# Reading a minibinder interface on ATP synthase subunit delta

Target sequence: MISTISARRYAQAIFQIAEENKNLDEWEKELRKLAEITKDREVLDLIDHPKVPFNLKADLIKEKLGTSNELILNLCYLLILKGRLKNADQIADEYGDLLDSLRGIKHAIVTTAVPINDAEKSKITSQLEKIAGKKVTVKLQVNPNIIGGMVARIEDTLIDGSVRNRLDLLRRNLVEASK

Starting binder: NKEAEEAIYFLLEAIKTASPEEAEKWMTMVFDNLMDYVDEDDDDDGVDLAKLAIKAYSIFKKAIEKKKKQ

Predicted complex (target, then binder):
Amino acid sequence: MISTISARRYAQAIFQIAEENKNLDEWEKELRKLAEITKDREVLDLIDHPKVPFNLKADLIKEKLGTSNELILNLCYLLILKGRLKNADQIADEYGDLLDSLRGIKHAIVTTAVPINDAEKSKITSQLEKIAGKKVTVKLQVNPNIIGGMVARIEDTLIDGSVRNRLDLLRRNLVEASK
Amino acid sequence: NKEAEEAIYFLLEAIKTASPEEAEKWMTMVFDNLMDYVDEDDDDDGVDLAKLAIKAYSIFKKAIEKKKKQ
């Protein structure tokens, strides 16, 4: 497992390459595809197997990914070499964050006491977008220790659904609406 | 990073004279070390090193494959 700092560095390098080559969307698509491929237990077991030759690992990933983009494949080969292909989802997430930042999309973290479903996530996203006045990408976290419903943070702004924080939420809504 | 640049230069020279097996071993060592600097360095050098590694990888891979044909 690589640190968040390391995953961000891979993503930053990839982002610069993608900007230079004007294929930001191609890189996002292929990184997400790589992340999905590495969720397959059989694929991950083979990639992590110390007795499987590098060439077999590389050929498998090349076939599964299906791209002819040499630089995307080079990333894959370097990740296989270093034993970090399993962290492709972290790299894809960090790359997506850089794309969102370029496009003015705000990031929100929503912490709830229990897991919530996709429909609930969509409702929360819509409410946060109304508060922020911009598109919002929501990441969910579960912390059973929080007291009350949920806590949301849009970048540096805390939104708490507890009774004690209702006044702060209302005040922020009035400020955002006056703009 | 001066150490990463020296490692890449060493690899360029080593590939000229090494057997295909030795060149592949050196390439693995160089790129593994390069990726260690990407993981550990806290400044913009780590991003530049990752970018270098991604762009340069195929150049060295192709050079070694050419040696195998000799």
């Amino acid at each position: 497992m690589i640190s968040t700092i390391s995953a961000r560095r891979y993503a930053q390098a990839i982002f610069q390459i993608a900007e230079e080559n004007k294929n930001l969307d191609e890189w996002e698509k292929e990184l997400r595809k790589l992340a999905e491929i590495t969720k397959d237990r059989e694929v991950l077991d083979l990639i992590d197997h110390p007795k499987v030759p590098f060439n077999l690992k590389a050929d498998l990933i090349k076939e599964k990914l299906g791209t002819s983009n040499e630089l995307i494949l080079n990333l894959c080969y370097l990740l296989i070499l270093k034993g970090r292909l399993k962290n492709a989802d972290q790299i894809a997430d960090e790359y997506g964050d850089l794309l969102d930042s370029l496009r003015g999309i705000k990031h929100a973290i929503v912490t709830t006491a229990v897991p919530i479903n996709d429909a609930e996530k969509s409702k929360i996203t819509s409410q946060l977008e109304k508060i922020a006045g911009k598109k919002v990408t929501v990441k969910l976290q579960v912390n059973p220790n929080i007291i009350g419903g949920m806590v949301a943070r849009i970048e540096d702004t805390l939104i708490d659904g507890s009774v004690r924080n209702r006044l702060d939420l209302l005040r922020r809504n009035l400020v955002e609406a006056s703009k | 990073n001066k150490e990463a640049e020296e490692a890449i230069y060493f690899l360029l020279e080593a590939i000229k004279t090494a057997s295909p097996e030795e060149a592949e071993k050196w390439m693995t060592m160089v790129f593994d070390n390069l990726m260690d600097y990407v993981d550990e360095d806290d400044d913009d050098d780590g991003v530049d090193l990752a970018k270098l590694a991604i762009k340069a990888y195929s150049i060295f891979k192709k050079a070694i494959e050419k040696k195998k044909k000799q």

The target is ATP synthase subunit delta from a Dehalococcoidia bacterium, possibly just one domain of it. The site is mostly helical, with a nonpolar patch (Y10, A13, I17, L71, L75, L78) and charged residues (R9, E20, E70, K82 and, in a loop, R84). The 70-residue binder meets it with helices 2 and 3 and the loop between them.

Every structure and outcome here is computed from modeled complexes, not measured. Mutations are always in the binder, and each mutant is compared with its parent, the best design so far.

## 1. T17K/V47I/I54V

Q: Is this mutant predicted to bind less well than the parent?

A: Yes, less well. Binder position 17 makes no steady contact either way. On helix 3, I47 keeps valine's contacts with target R9, Q12 and A13, and V54 still meets target I17, L71 and L75. The shorter valine may fill that patch less fully, but the mutations are not separated.

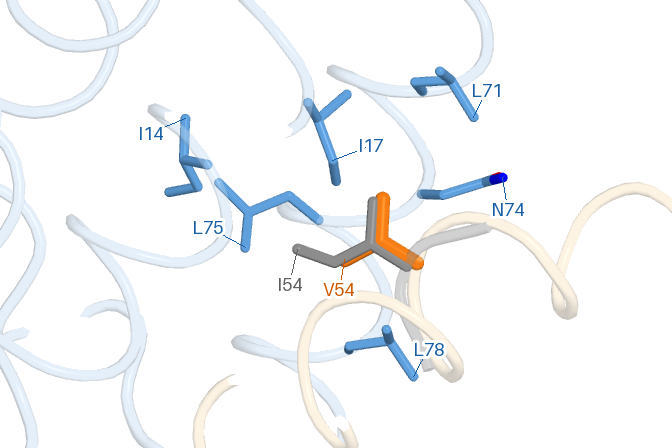
I54V near target I17, L71, L75 and L78, with the old side chain gray, the new one orange and target residues blue. Only one of the repeated predictions is pictured each time, with dashes for its possible hydrogen bonds; the description keeps to bonds found in a majority of the models.

## 2. Y37S/V47T/A53G

Q: Does this mutant bind more tightly in the model?

A: No, less tightly. T47 hydrogen-bonds to target Q12 but stops packing against R9, while S37 and G53 only graze the target. New backbone hydrogen bonds to R9 do not compensate. Lost packing or a helix loosened by glycine could be responsible.

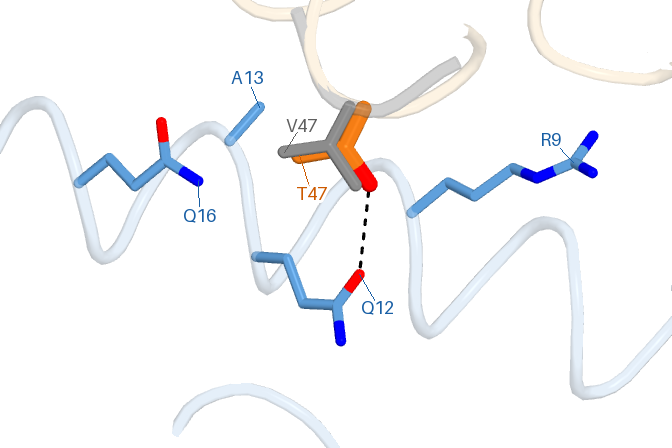
V47T beside target R9, Q12, A13 and Q16.

## 3. D39E

Q: Is D39E expected to disrupt association with the target?

A: No, it promotes association. On helix 2, glutamate keeps aspartate's hydrogen bond to target Y10 and salt bridge to R84, and also packs against Y10. Its extra methylene probably adds nonpolar contact without sacrificing charge. This mutant becomes the parent.

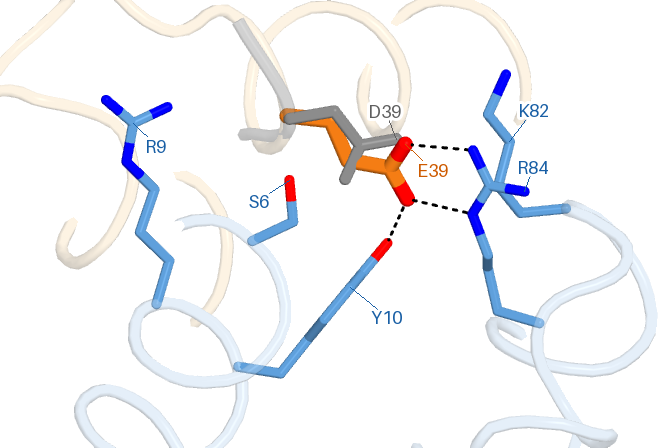
D39E among target S6, R9, Y10, K82 and R84.

## 4. D36S/G46L

Q: By our best estimate, does this pair strengthen, weaken or preserve binding?

A: It weakens predicted binding greatly. On helix 2, the salt bridge from D36 to target K82 becomes a hydrogen bond from neutral serine. On helix 3, L46 presses against target R9, which glycine only brushed. Either the lost charge or the added bulk could be costly.

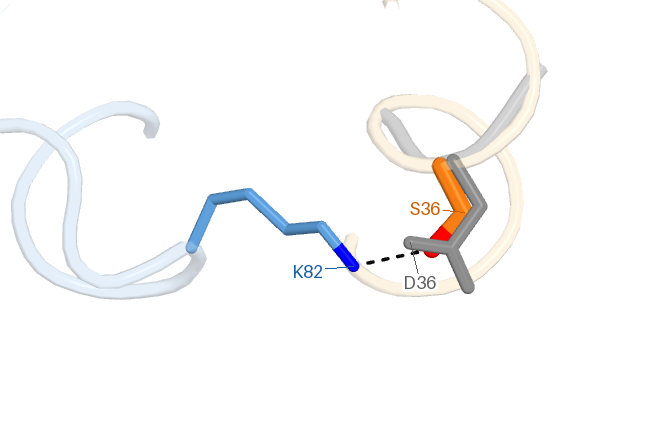
D36S beside target K82.

## 5. D41L/V47I/K62R

Q: Would swapping the parent for this mutant improve our modeled hit?

A: No, it is a lateral change. Loop residue 41 keeps its backbone hydrogen bond to target R9, I47 keeps valine's partners, and R62 keeps the salt bridge to target E70. Binder E39 and D43 gain contacts with R9, without evident benefit.

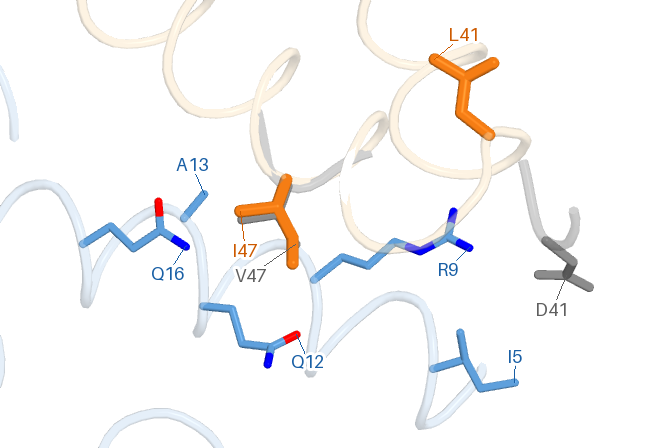
V47I and D41L near target I5, R9, Q12 and A13.

## 6. V47I/K62R

Q: Which direction does predicted binding move?

A: Nowhere; it stays about flat. Both mutations conserve their chemistry, one branched and nonpolar, the other positive, and both retain their target partners.

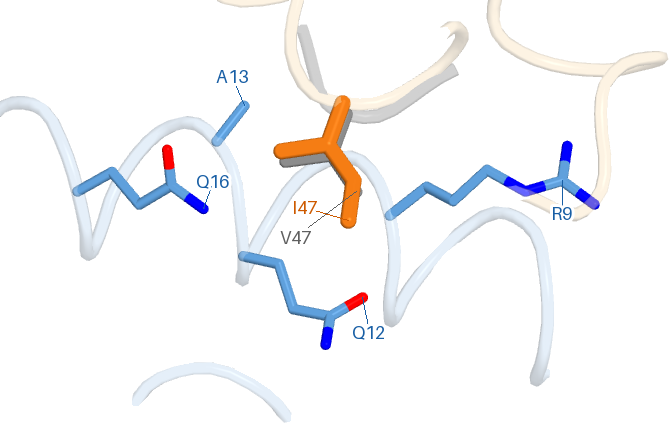
V47I with target R9, Q12, A13 and Q16.

## 7. V47I

Q: Is V47I alone predicted to bind less well than the parent?

A: No, about as well. Isoleucine lies against target R9, Q12 and A13, as valine does, so there seems to be room for an extra carbon but no reward. This makes V47I an unlikely cause of the first mutant's setback.

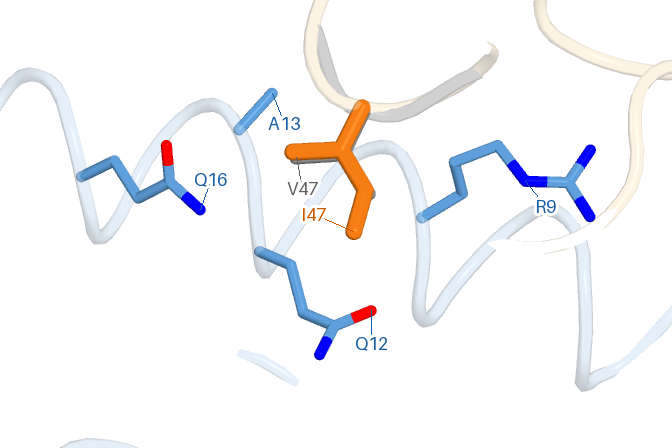
V47I facing target R9, Q12, A13 and Q16.

## 8. K62R

Q: Does K62R alone bind more tightly in the model?

A: No, about as tightly. Lysine and arginine on helix 3 both pair with target E70, which apparently accepts either positive group.

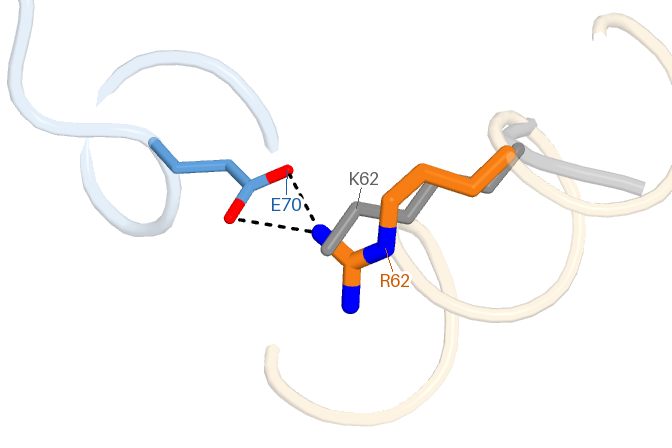
K62R beside target E70.

## 9. K51A/I54R

Q: Is this pair expected to disrupt association?

A: Yes, severely, and the model can no longer place the binder reliably. In the parent, K51 lies along target A13, Q16 and I17, hydrogen-bonds to Q16 and pairs with E20. I54 sits against target I17, L71, L75 and L78. Alanine cannot span lysine's reach, and arginine would bring charge into a nonpolar patch; either might explain the loss.

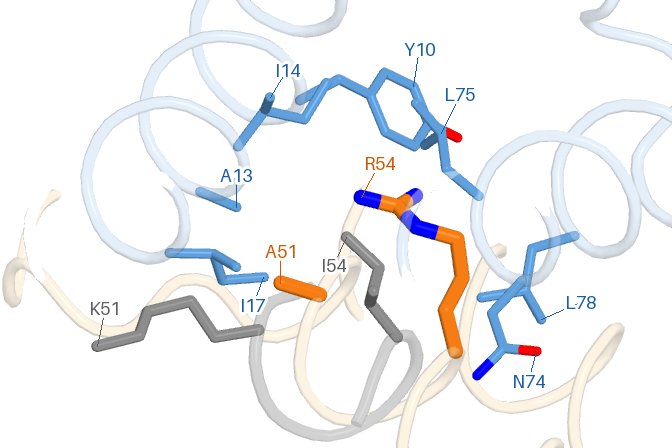
I54R and K51A, laid onto the earlier design's pose, near target A13, I17, L75 and L78.

## 10. D41Q

Q: What is our best estimate for D41Q: stronger, weaker or preserved binding?

A: Preserved, by this prediction. Glutamine makes the same backbone hydrogen bond to target R9 as aspartate and leucine, which suggests the side chain matters little here.

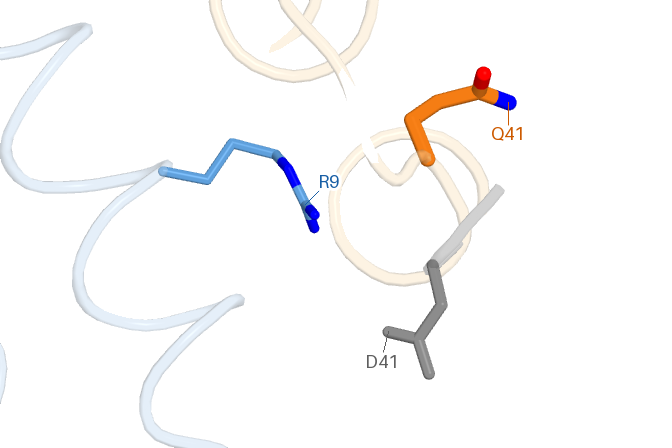
D41Q beside target R9, with the old binder laid onto the new pose.

## 11. E39V

Q: Would adopting E39V improve our modeled hit?

A: No, it is a large setback. Valine touches target S6 and bonds to R9 through its backbone, but gives up the Y10 contacts and the R84 salt bridge. Together with D39E, this suggests the position needs a carboxylate, preferably on the longer side chain.

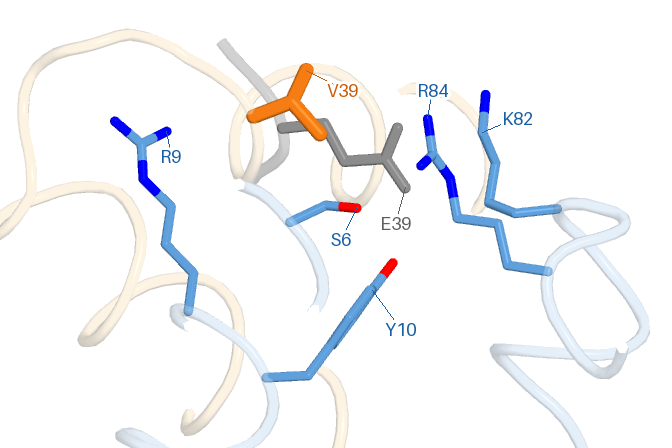
E39V among target S6, R9, Y10, K82 and R84.

## 12. E39V/A50E/I54V

Q: Which way does predicted binding move with these mutations?

A: Sharply downward, with no trustworthy binding pose. E39V is already damaging alone. A50E would also put a charge where helix 3 skims target A13, and I54V would trim a nonpolar contact, but their shares are unknown.

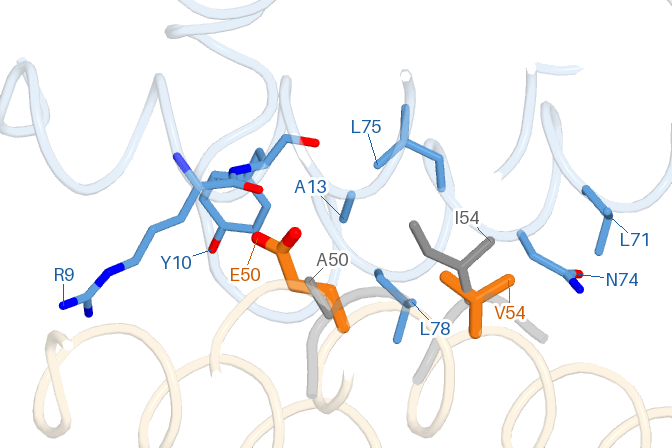
I54V and A50E, laid onto the earlier design's pose, near target Y10, A13, L75 and L78.

## 13. D32V/A50P

Q: Is this mutant predicted to bind less well than the parent?

A: Yes, far less well. V32 grazes target L81 but loses aspartate's slight touch on K82. P50 packs against target A13, while binder V47 loses contact with R9. These small shifts hardly explain the drop; proline may distort helix 3, since it lacks the amide hydrogen needed for helical bonding.

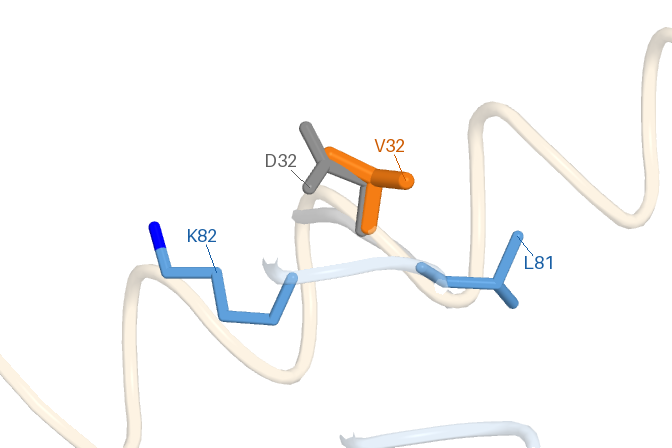
D32V beside target L81 and K82.

## 14. D41L/D45E/A50L

Q: Does this mutant bind more tightly in the model?

A: Yes, more tightly. Where alanine barely reached target A13, L50 packs against both Y10 and A13. L41 keeps the backbone bond to target R9, and position 45 still has no steady contact. Binder E39 and D43 gain bonds to R9, while V38 leaves Y10 and S58 loses its bond to E70.

The R9 gains also appeared in mutant 5 without benefit, so L50 is the likeliest contributor, though it is not tested alone. All three mutations pass into the new parent.

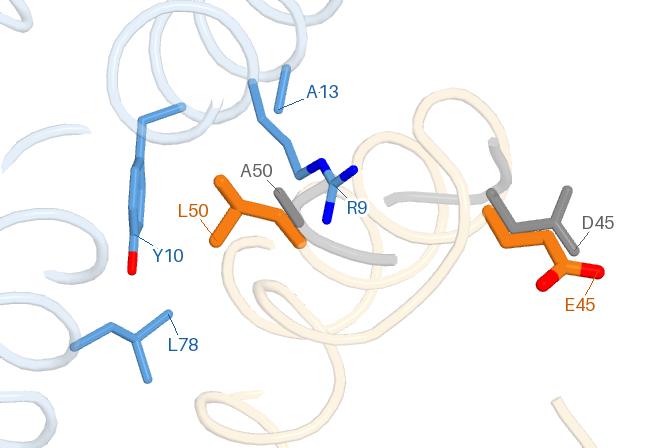
A50L and D45E with target R9, Y10, A13 and L78.

## 15. T28L/D32S

Q: Is this pair expected to disrupt association?

A: No, it promotes association. On helix 2, T28 only skimmed target L81, whereas L28 packs against target F54 and L81. Position 32 just brushes L81 before and after, and binder Y57 loses contact with L78. Leucine plausibly extends the nonpolar interface, although D32S may contribute. Both mutations are carried forward.

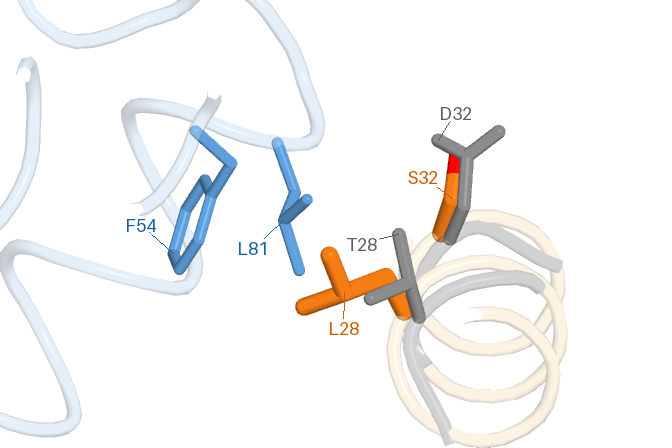
T28L and D32S near target F54 and L81.

## 16. D36E/V47I/L50S

Q: On our best estimate, is binding strengthened, weakened or preserved?

A: Weakened, by this prediction. E36 keeps the salt bridge to target K82 and adds packing, and I47 keeps valine's partners. Small, polar S50, however, only grazes target R9, Y10 and A13. Losing leucine's packing is the likeliest cause, despite contacts gained elsewhere, though D36E cannot be excluded. The parent stays.

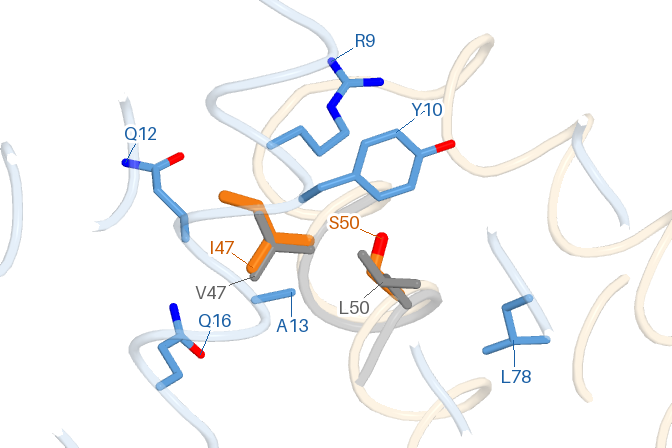
V47I and L50S near target R9, Y10, Q12 and A13.

## What this target wants

The best design is mutant 15, carrying T28L/D32S/D39E/D41L/D45E/A50L. It is predicted to bind far better than the starting binder, with a confidently modeled interface.

Final binder: NKEAEEAIYFLLEAIKTASPEEAEKWMLMVFSNLMDYVEELDDDEGVDLLKLAIKAYSIFKKAIEKKKKQ

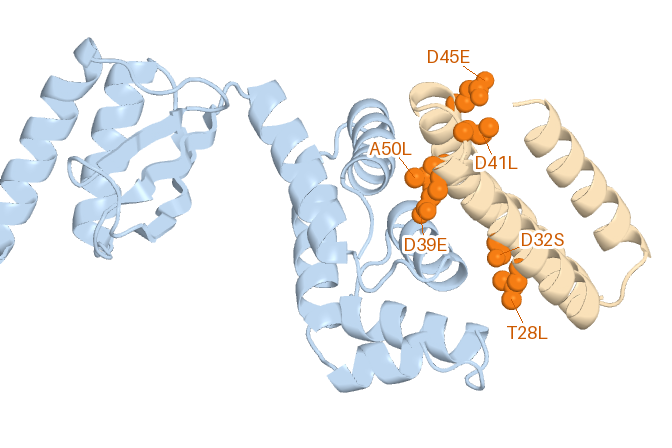
The final complex, with the target pale blue, the binder pale orange and side chains that differ from the start as orange spheres.

The predictions favor sizeable nonpolar side chains across the target's nonpolar face: binder L50 on Y10 and A13, I54 on I17, L71, L75 and L78, and L28 on F54 and L81. This support comes from combined mutations. Binder F31, M35 and Y57 also pack at the interface but are never varied.

The clearest preference is glutamate at binder position 39, reaching target Y10 and R84. The favored design also pairs binder D36 with target K82, D43 with R9, K51 and K55 with E20, and K62 with E70. Position 47 accepts valine or isoleucine, 62 accepts lysine or arginine, and 41 tolerates varied side chains, probably because it bonds through its backbone.

The predictions argue directly against valine at 39. Less certainly, since these come in combination, they disfavor proline, glutamate or serine at 50, arginine or valine at 54, shortening K51, and neutralizing D36 while adding bulk at 46.